Substitutions in a minibinder against a Nostoc tetratricopeptide repeat protein

The target is a tetratricopeptide repeat protein from an unclassified Nostoc.

Target sequence: MAHYQQSRNLYEQLGKEKDIADLWYWLADCYRNWSKYHQAVECEQKVLAIRHQLDDQTRIALAHYQLGRIYQTWGKYEQAIAYHQQSHDLYKQLGLENNVANQLSWIASCYRNLKDYTKAIEYYQQSRNLHQQLGHNESEATRYRQLGNSQRLLAKNTSDRAVAFEFLA

Starting binder sequence: MSEIAMALSLAILAIYILVKSKSLPKEKRKALKKYAKEIFRRRKAISGDDENEENFELGFDIDDD

Modelled complex:
Amino acid sequence: MAHYQQSRNLYEQLGKEKDIADLWYWLADCYRNWSKYHQAVECEQKVLAIRHQLDDQTRIALAHYQLGRIYQTWGKYEQAIAYHQQSHDLYKQLGLENNVANQLSWIASCYRNLKDYTKAIEYYQQSRNLHQQLGHNESEATRYRQLGNSQRLLAKNTSDRAVAFEFLA
Amino acid sequence: MSEIAMALSLAILAIYILVKSKSLPKEKRKALKKYAKEIFRRRKAISGDDENEENFELGFDIDDD
């Protein structure tokens, strides 16, 4: 009887901790959209601490995704890539292929914003291939458009460098 | 528009708090959960990003009465 009640109390407490983490998660989302990026990061760190305590791997991956989005919205693309990569790796370890494909496109978008169009194309292609494999026709079409845009930007960037080199020569 | 995205995010937070308080009947909490999902979808539509898919978890547990 006492062991049953103790087990029930523990499950109730774990449910409360999950709800607390969800609250911090949505507060971080508000701060991000309010451009209060330091506060958003602080909230998401509390989310991570609780979700690690609960050993909730899927929600840990989601928290890393959200940190990636915070830094991306902030314009800190290298930091965003690091968090999106952590989210990708954990989703891959968990076999959540839809989420893996999504994270690849977020990594690609960060590289595009860094004007590393070669890397952007690489990650968009990986995302497209996985969406194709999963039968996600709309997502595959979106990746195809993103690939075309990135290839156009790469070609323009190469042309501008060639023109600048001739001007200095 | 950042102000619109912020307002939508605040609406989701308010709905989350209201649902978890359990101050409303279960059916109204279910309706609010559906509304929150629609608000999140609308916020995605106004994103300035490359139309990448969101990884998403609303975190509502309505059957926990």
């Amino acid at each position: 009887m006492a062991h049953y009640q103790q087990s029930r109390n523990l499950y109730e407490q774990l449910g409360k901790e999950k709800d607390i983490a969800d609250l911090w998660y949505w507060l971080a989302d508000c701060y991000r959209n309010w451009s209060k990026y330091h506060q958003a990061v602080e909230c998401e760190q509390k989310v991570l601490a609780i979700r690690h305590q609960l050993d909730d791997q899927t929600r840990i991956a989601l928290a890393h995704y959200q940190l990636g989005r915070i830094y991306q919205t902030w314009g800190k693309y290298e930091q965003a890539i690091a968090y999106h990569q952590q989210s990708h790796d954990l989703y891959k370890q968990l076999g959540l292929e839809n989420n893996v494909a999504n994270q690849l496109s977020w990594i690609a978008s960060c590289y595009r914003n860094l004007k590393d169009y070669t890397k952007a194309i690489e990650y968009y292609q990986q995302s497209r291939n996985l969406h194709q494999q999963l039968g996600h026709n709309e997502s595959e079409a979106t990746r195809y458009r993103q690939l075309g845009n990135s290839q156009r930007l790469l070609a323009k960037n190469t042309s501008d460098r060639a023109v600048a080199f001739e001007f200095l020569a | 528009m950042s102000e619109i995205a912020m307002a939508l995010s605040l609406a989701i937070l308010a709905i989350y708090i209201l649902v978890k308080s359990k101050s409303l009947p279960k059916e109204k909490r279910k309706a609010l959960k559906k509304y929150a999902k629609e608000i999140f979808r609308r916020r995605k539509a106004i994103s300035g990003d490359d139309e990448n898919e969101e990884n998403f978890e609303l975190g509502f547990d309505i059957d926990d009465d």

All structures and outcomes here are computed predictions, and none has been tested by experiment.

Round 1 makes I12->Y + E51->I in the starting binder. I12, in helix 1, rests against target W26, and the loop residue E51 forms a salt bridge with target R145. The variant ranks far worse than the parent, meaning the best design so far. It cannot be placed reliably on the target, so there are no new contacts to inspect. Crowding by tyrosine and loss of the charge pair are both possible causes.

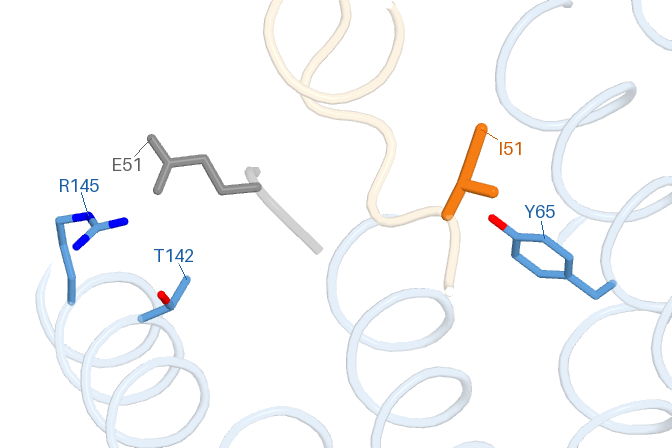
E51->I overlaid on the parent's pose, with the old side chain in gray, the new one in orange, and target Y65, T142 and R145 in blue. Each close-up shows one of several predicted models, with close polar atoms joined by dashes; the discussion ignores those that don't recur across predictions.

Round 2 tries E53->Q + G59->D in helix 3. E53 touches target N102, hydrogen-bonds to W106 and S139, and pairs with R143, while G59 grazes target D22. The pair scores below the parent. Q53 keeps the hydrogen bonds but loses the salt bridge, D59 sits near the like-charged target D22, and binder E57 loses its bridge to target R59. Poorer charge matching is a plausible reason.

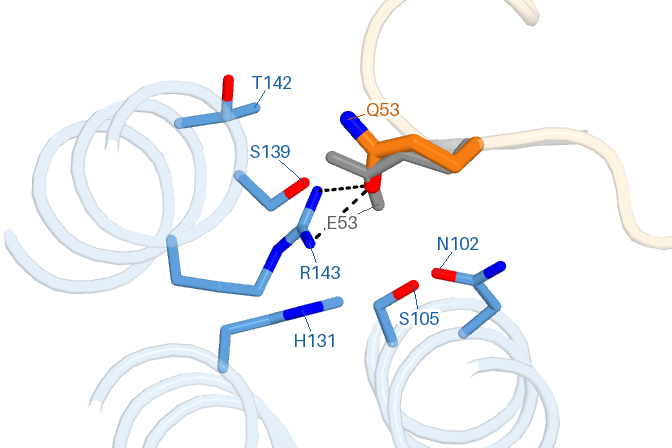
E53->Q among target N102, S139 and R143.

Round 3 combines E53->L + E54->H, replacing that same glutamate and its neighbour, which bonds to target Y65 and R69. The change is predicted to be harmless but no improvement, and the parent stays. L53 finds no lasting partner, H54 hydrogen-bonds to target N99, and the binder resettles with its D50 bridging to target R143. That handover may compensate for losing E53.

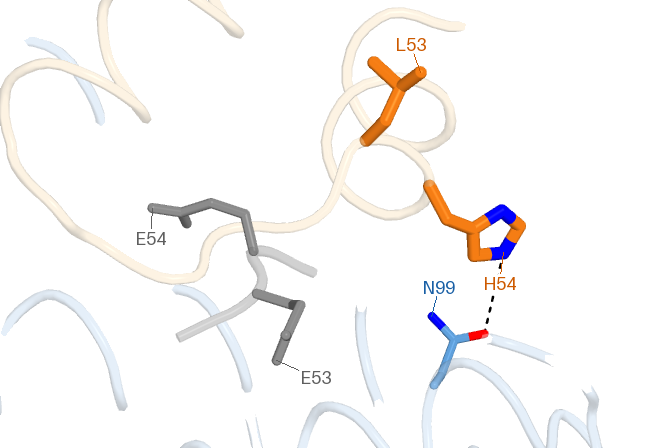
E53->L + E54->H beside target N99, with the parent overlaid on the new pose.

In round 4, S2->D + E53->T replaces E53 again, along with a helix 1 serine that hydrogen-bonds to the backbone of target N33. The modelled interaction gets much weaker. No dependable complex emerges, so contacts cannot show which substitution is responsible.

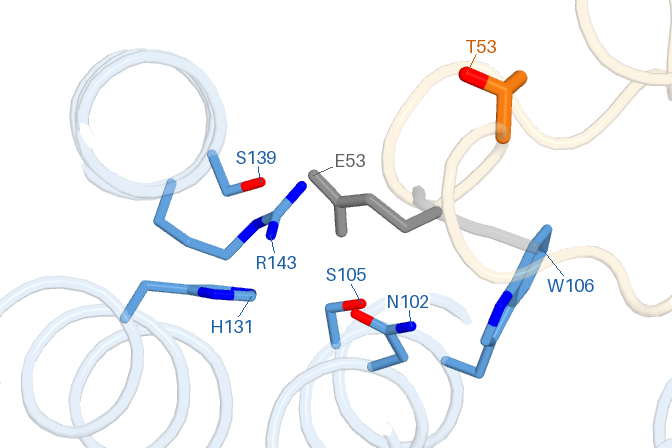
E53->T overlaid on the parent's pose, near target W106, S139 and R143.

Round 5 tests S9->D + E51->Y. In helix 1, S9 hydrogen-bonds to target D29 and N33 and lies against C30; binder E51 pairs with target R145. The variant scores far below the parent, and its placement is uncertain. An aspartate beside target D29 could be repelled, though the loop substitution may also contribute.

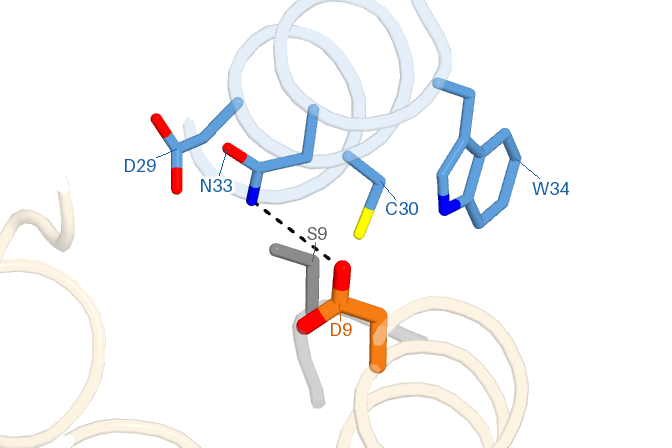
S9->D next to target D29, C30, N33 and W34.

Round 6 brings D50->G + N55->I. The loop residue D50 bonds to target S109, R112 and Q146. N55, in helix 3, touches target Y65 and Y91 and hydrogen-bonds to N99, N102 and Q103. The result ranks about level with the parent and is not kept. G50 only brushes target W106, while I55 lies against target L62 and Y65 in an altered pose. New nonpolar contact may offset the lost polar bonds.

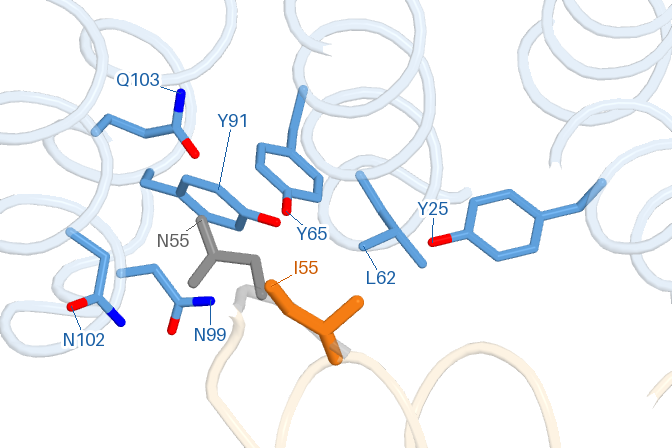
N55->I among target L62, Y65, Y91 and N99.

Round 7 makes L10->F + S23->G. L10, in helix 1, contacts target C30, and S23 sits in a loop with no regular target partner. The pair is predicted to be helpful, and this variant becomes the parent. F10 keeps target C30 and also reaches W34, while G23 remains without a partner. Elsewhere, binder F60 gains contact with target W26, and binder N55 gains target L62 but loses some hydrogen bonds. The larger ring plausibly covers more nonpolar surface, although its effect is not separated from the glycine's.

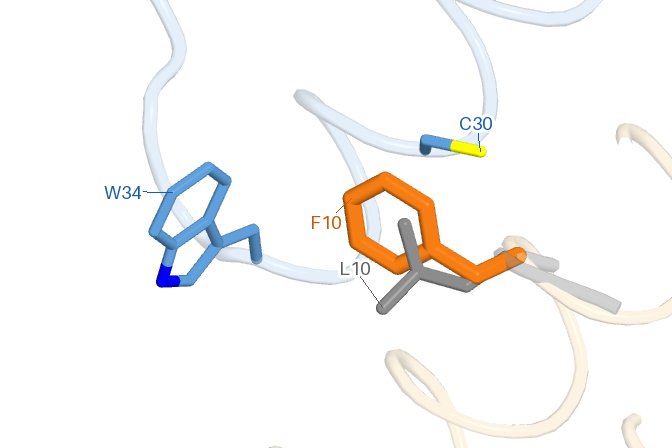
L10->F beside target C30 and W34.

Round 8 applies L13->D + D50->S to this new parent. L13, in helix 1, lies against target W26 and C30; binder D50 now touches target W106 and bonds to S109 and R112. The variant ranks far worse. The binder moves, D13 retains only target C30, and S50 just skims target W106. Binder F40 also loses target W26. Placing a charge on a hydrophobic surface is probably costly, since a carboxylate must shed water to sit there.

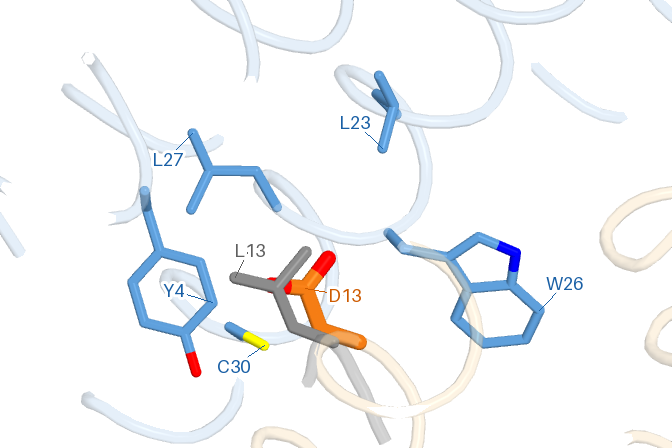
L13->D among target L23, W26, L27 and C30.

Round 9 pairs A5->F + R43->S. A5, in helix 1, lightly contacts target N33. R43, in helix 2, forms a salt bridge with target D29, touches N33 and lies near R32. The pair is predicted to be very harmful, leaving no trustworthy arrangement of the two chains. Either the lost bridge or the added bulk could be the cause.

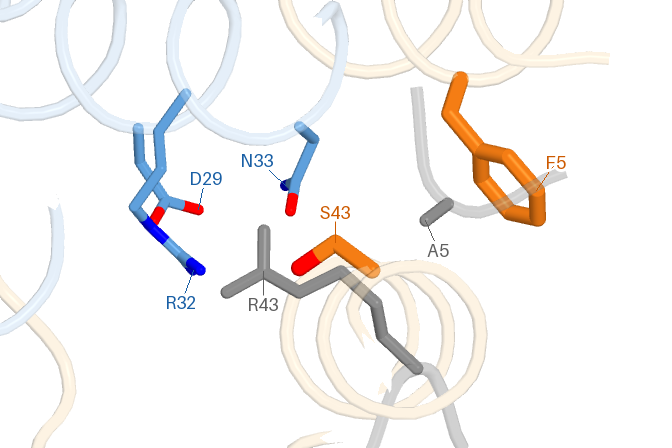
A5->F + R43->S near target D29, R32 and N33.

Round 10 introduces Y16->E + L58->E. Y16, in helix 1, covers target D22, L23 and W26 and hydrogen-bonds to the D19 backbone. L58, in helix 3, bonds through its backbone to target R59. The modelled interaction is essentially unchanged, so the parent stays. In a shifted pose, E16 still touches target L23 and W26 but sits near the acidic D22. Binder E58 adds hydrogen bonds to target Y91 and N99, and binder K20 gains a bridge to target D22. Gains and losses may cancel.

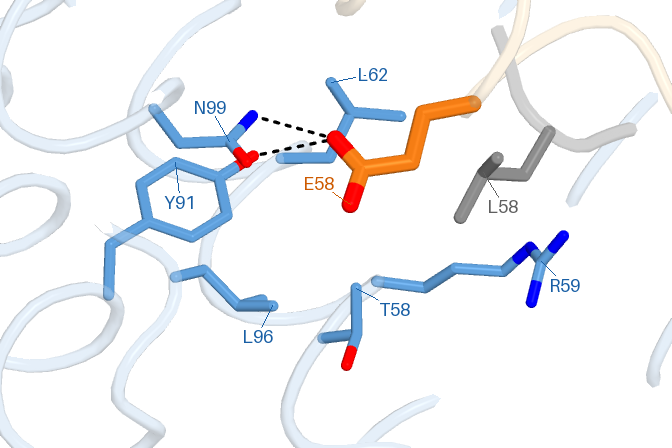
L58->E among target T58, R59, L62, Y91 and N99.

Round 11 makes two conservative loop substitutions, D50->E + F60->Y. D50 contacts target W106, S109 and R112, and F60 leans on target W26. The variant scores far below the parent and has no reliable docked structure. Contacts do not explain why an extra methylene and a hydroxyl should cost so much.

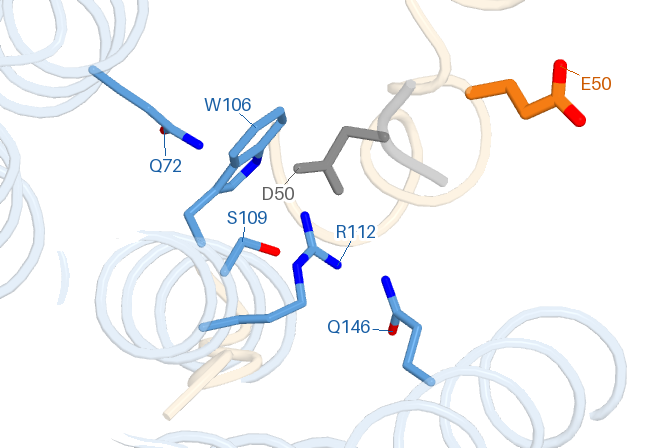
D50->E overlaid on the parent's pose, near target W106, S109 and R112.

In round 12, S2->Y + G59->N enlarges two residues that make only glancing contact, S2 with target N33 and G59 with target D22 and R59. The design ranks far worse. Its position on the target is unresolved, so a poor fit of either larger side chain remains a guess.

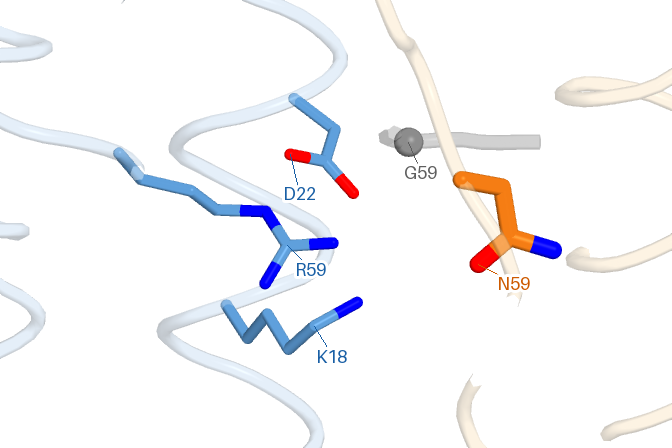
G59->N near target K18, D22 and R59.

Round 13 tries E54->R + F60->Y. In this parent, E54 pairs with target R69 and touches W106, while binder F60 meets target W26. The modelled interaction becomes far weaker, with no dependable pose. Arginine could be repelled by target R69, but F60->Y also appears in round 11 and is just as much a suspect.

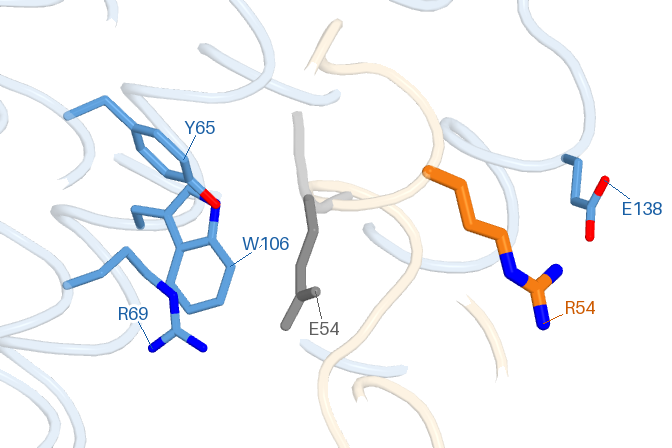
E54->R overlaid on the parent's pose, near target Y65, R69 and W106.

Round 14 tests F10->M + L58->Q. F10 spans target C30 and W34, and the backbone of L58 bonds to target R59. Together they are predicted to be strongly harmful, and the binder cannot be placed with confidence. Flexible methionine may cover the patch less well than a flat ring, which would fit round 7, but the glutamine's share is unknown.

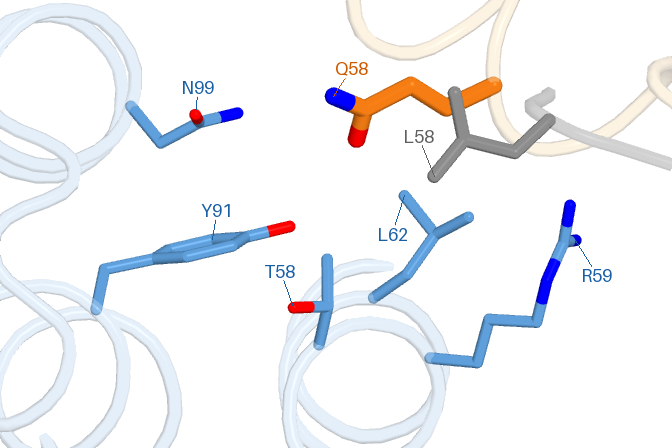
L58->Q among target T58, R59, L62 and Y91.

Round 15 changes helix 1 with S9->N + K20->Y. S9 touches target C30 and hydrogen-bonds to N33, while K20 forms a salt bridge with target D19. The variant ranks far below the parent. In the repositioned binder, N9 makes a backbone hydrogen bond with target W26, and Y20 lies against target D19, I20 and L23. Binder F10 loses both target C30 and W34, suggesting that the larger residues unseat the helix.

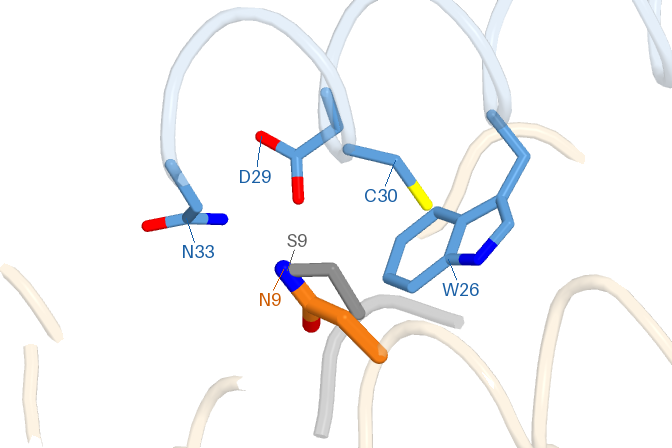
S9->N beside target W26, D29, C30 and N33.

Round 16 combines Y16->I + R43->W. Y16 reaches target D19, D22, L23 and W26, and R43 pairs with target D29. The modelled interaction weakens sharply. The binder shifts, I16 keeps only target W26, and W43 merely grazes target R32 and N33. As in round 9, the bridge to target D29 is removed, a possible shared cause, though reduced coverage at position 16 may add to it.

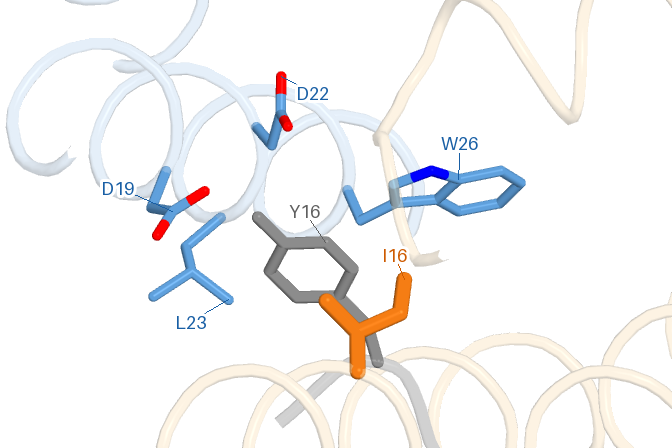
Y16->I near target D19, D22, L23 and W26.

Round 17 makes E57->Y + D61->Y. E57, in helix 3, rests against target Y25 and L62, while D61, in the following loop, has no consistent partner. The result scores far below the parent. Y57 touches target D22, R59 and L62 and hydrogen-bonds to R59, and Y61 brushes target D19. These reasonable-looking contacts do not explain the drop.

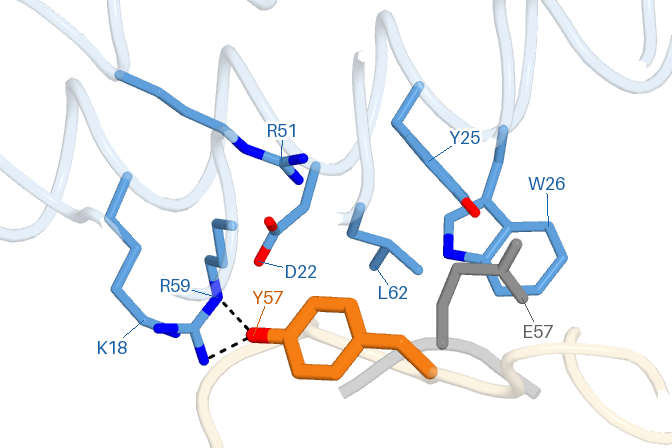
E57->Y among target D22, Y25, R59 and L62.

Round 18 trims two side chains with S9->A + D50->S. S9 hydrogen-bonds to target N33, and D50 bonds to target S109 and R112. The pair is predicted to be very harmful and yields no reliable complex. Because D50 is replaced without net cost in round 6, suspicion leans toward the lost serine hydroxyl, though that round has a different parent and different substitutions.

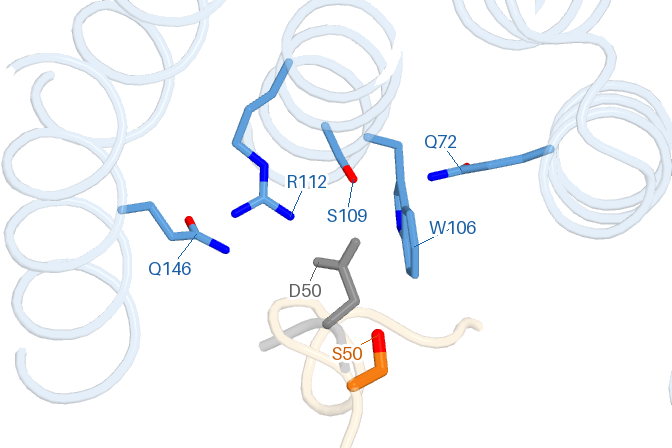
D50->S near target W106, S109, R112 and Q146.

Round 19 tries A5->E + G59->V. A5 skims target N33, and G59 makes slight contact with target D22 and R59. The variant ranks far better and becomes the parent. E5 still hardly reaches target N33, but in the adjusted pose V59 nestles against target Y25 and W26 and makes a backbone hydrogen bond with W26. A compact hydrophobic side chain may suit these rings better than the aspartate or asparagine of rounds 2 and 12, although a contribution from E5 cannot be excluded.

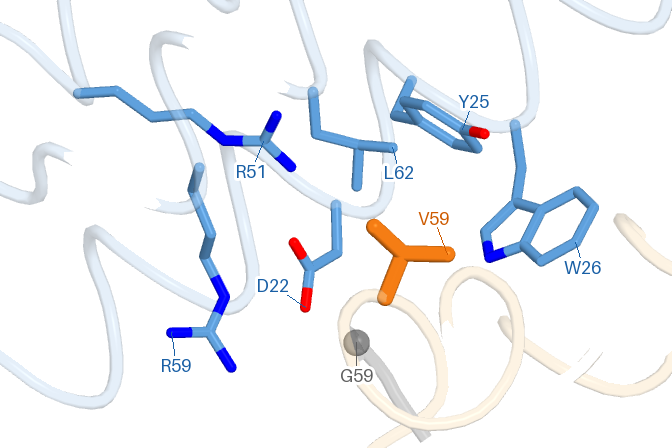
G59->V among target D22, Y25, W26 and R59.

The best design overall carries A5->E + L10->F + S23->G + G59->V. It ranks far better than the start, and its interface is predicted with confidence.

Final binder sequence: MSEIEMALSFAILAIYILVKSKGLPKEKRKALKKYAKEIFRRRKAISGDDENEENFELVFDIDDD

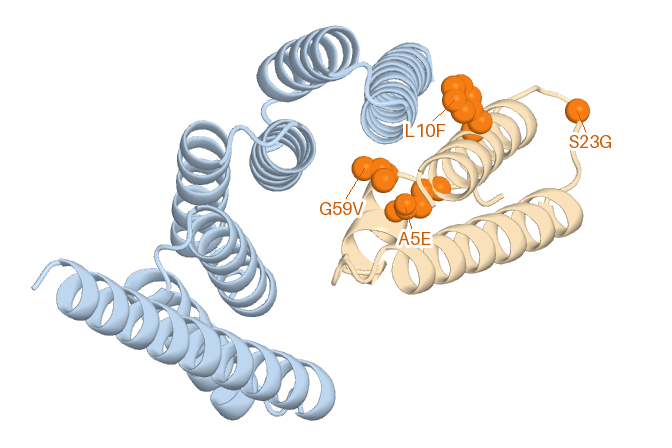
The whole final complex, with the target in pale blue, the binder in pale orange and the side chains that differ from the start as orange spheres.

The predictions favor a binder that covers target W26 and its neighbours with hydrophobic side chains. Binder I12, L13, Y16, F40, F56, V59 and F60 all meet that tryptophan, while binder M6 and F10 reach target W34. Both improvements extend this coverage, with an aromatic ring at position 10 and a small branched side chain at 59. Since substitutions always come in pairs, each single-position preference is an inference.

Around that core, the predictions favor keeping a small hydroxyl at binder position 9 for target N33 and a positive charge at 43 for target D29, and perhaps one at 20 for target D19. The binder's acidic loop residues 49 to 51 pair with target R69 and R143, but partners along the stretch from 50 to 55 vary with the pose, and some replacements there are tolerated. The predictions disfavor variants that put an acid at 9, 13 or 59, reverse the charge at 54, or put tyrosine at 12 or 60. Added bulk alone is no recipe: it appears to pay only where a nonpolar side chain fits against nearby nonpolar target surface.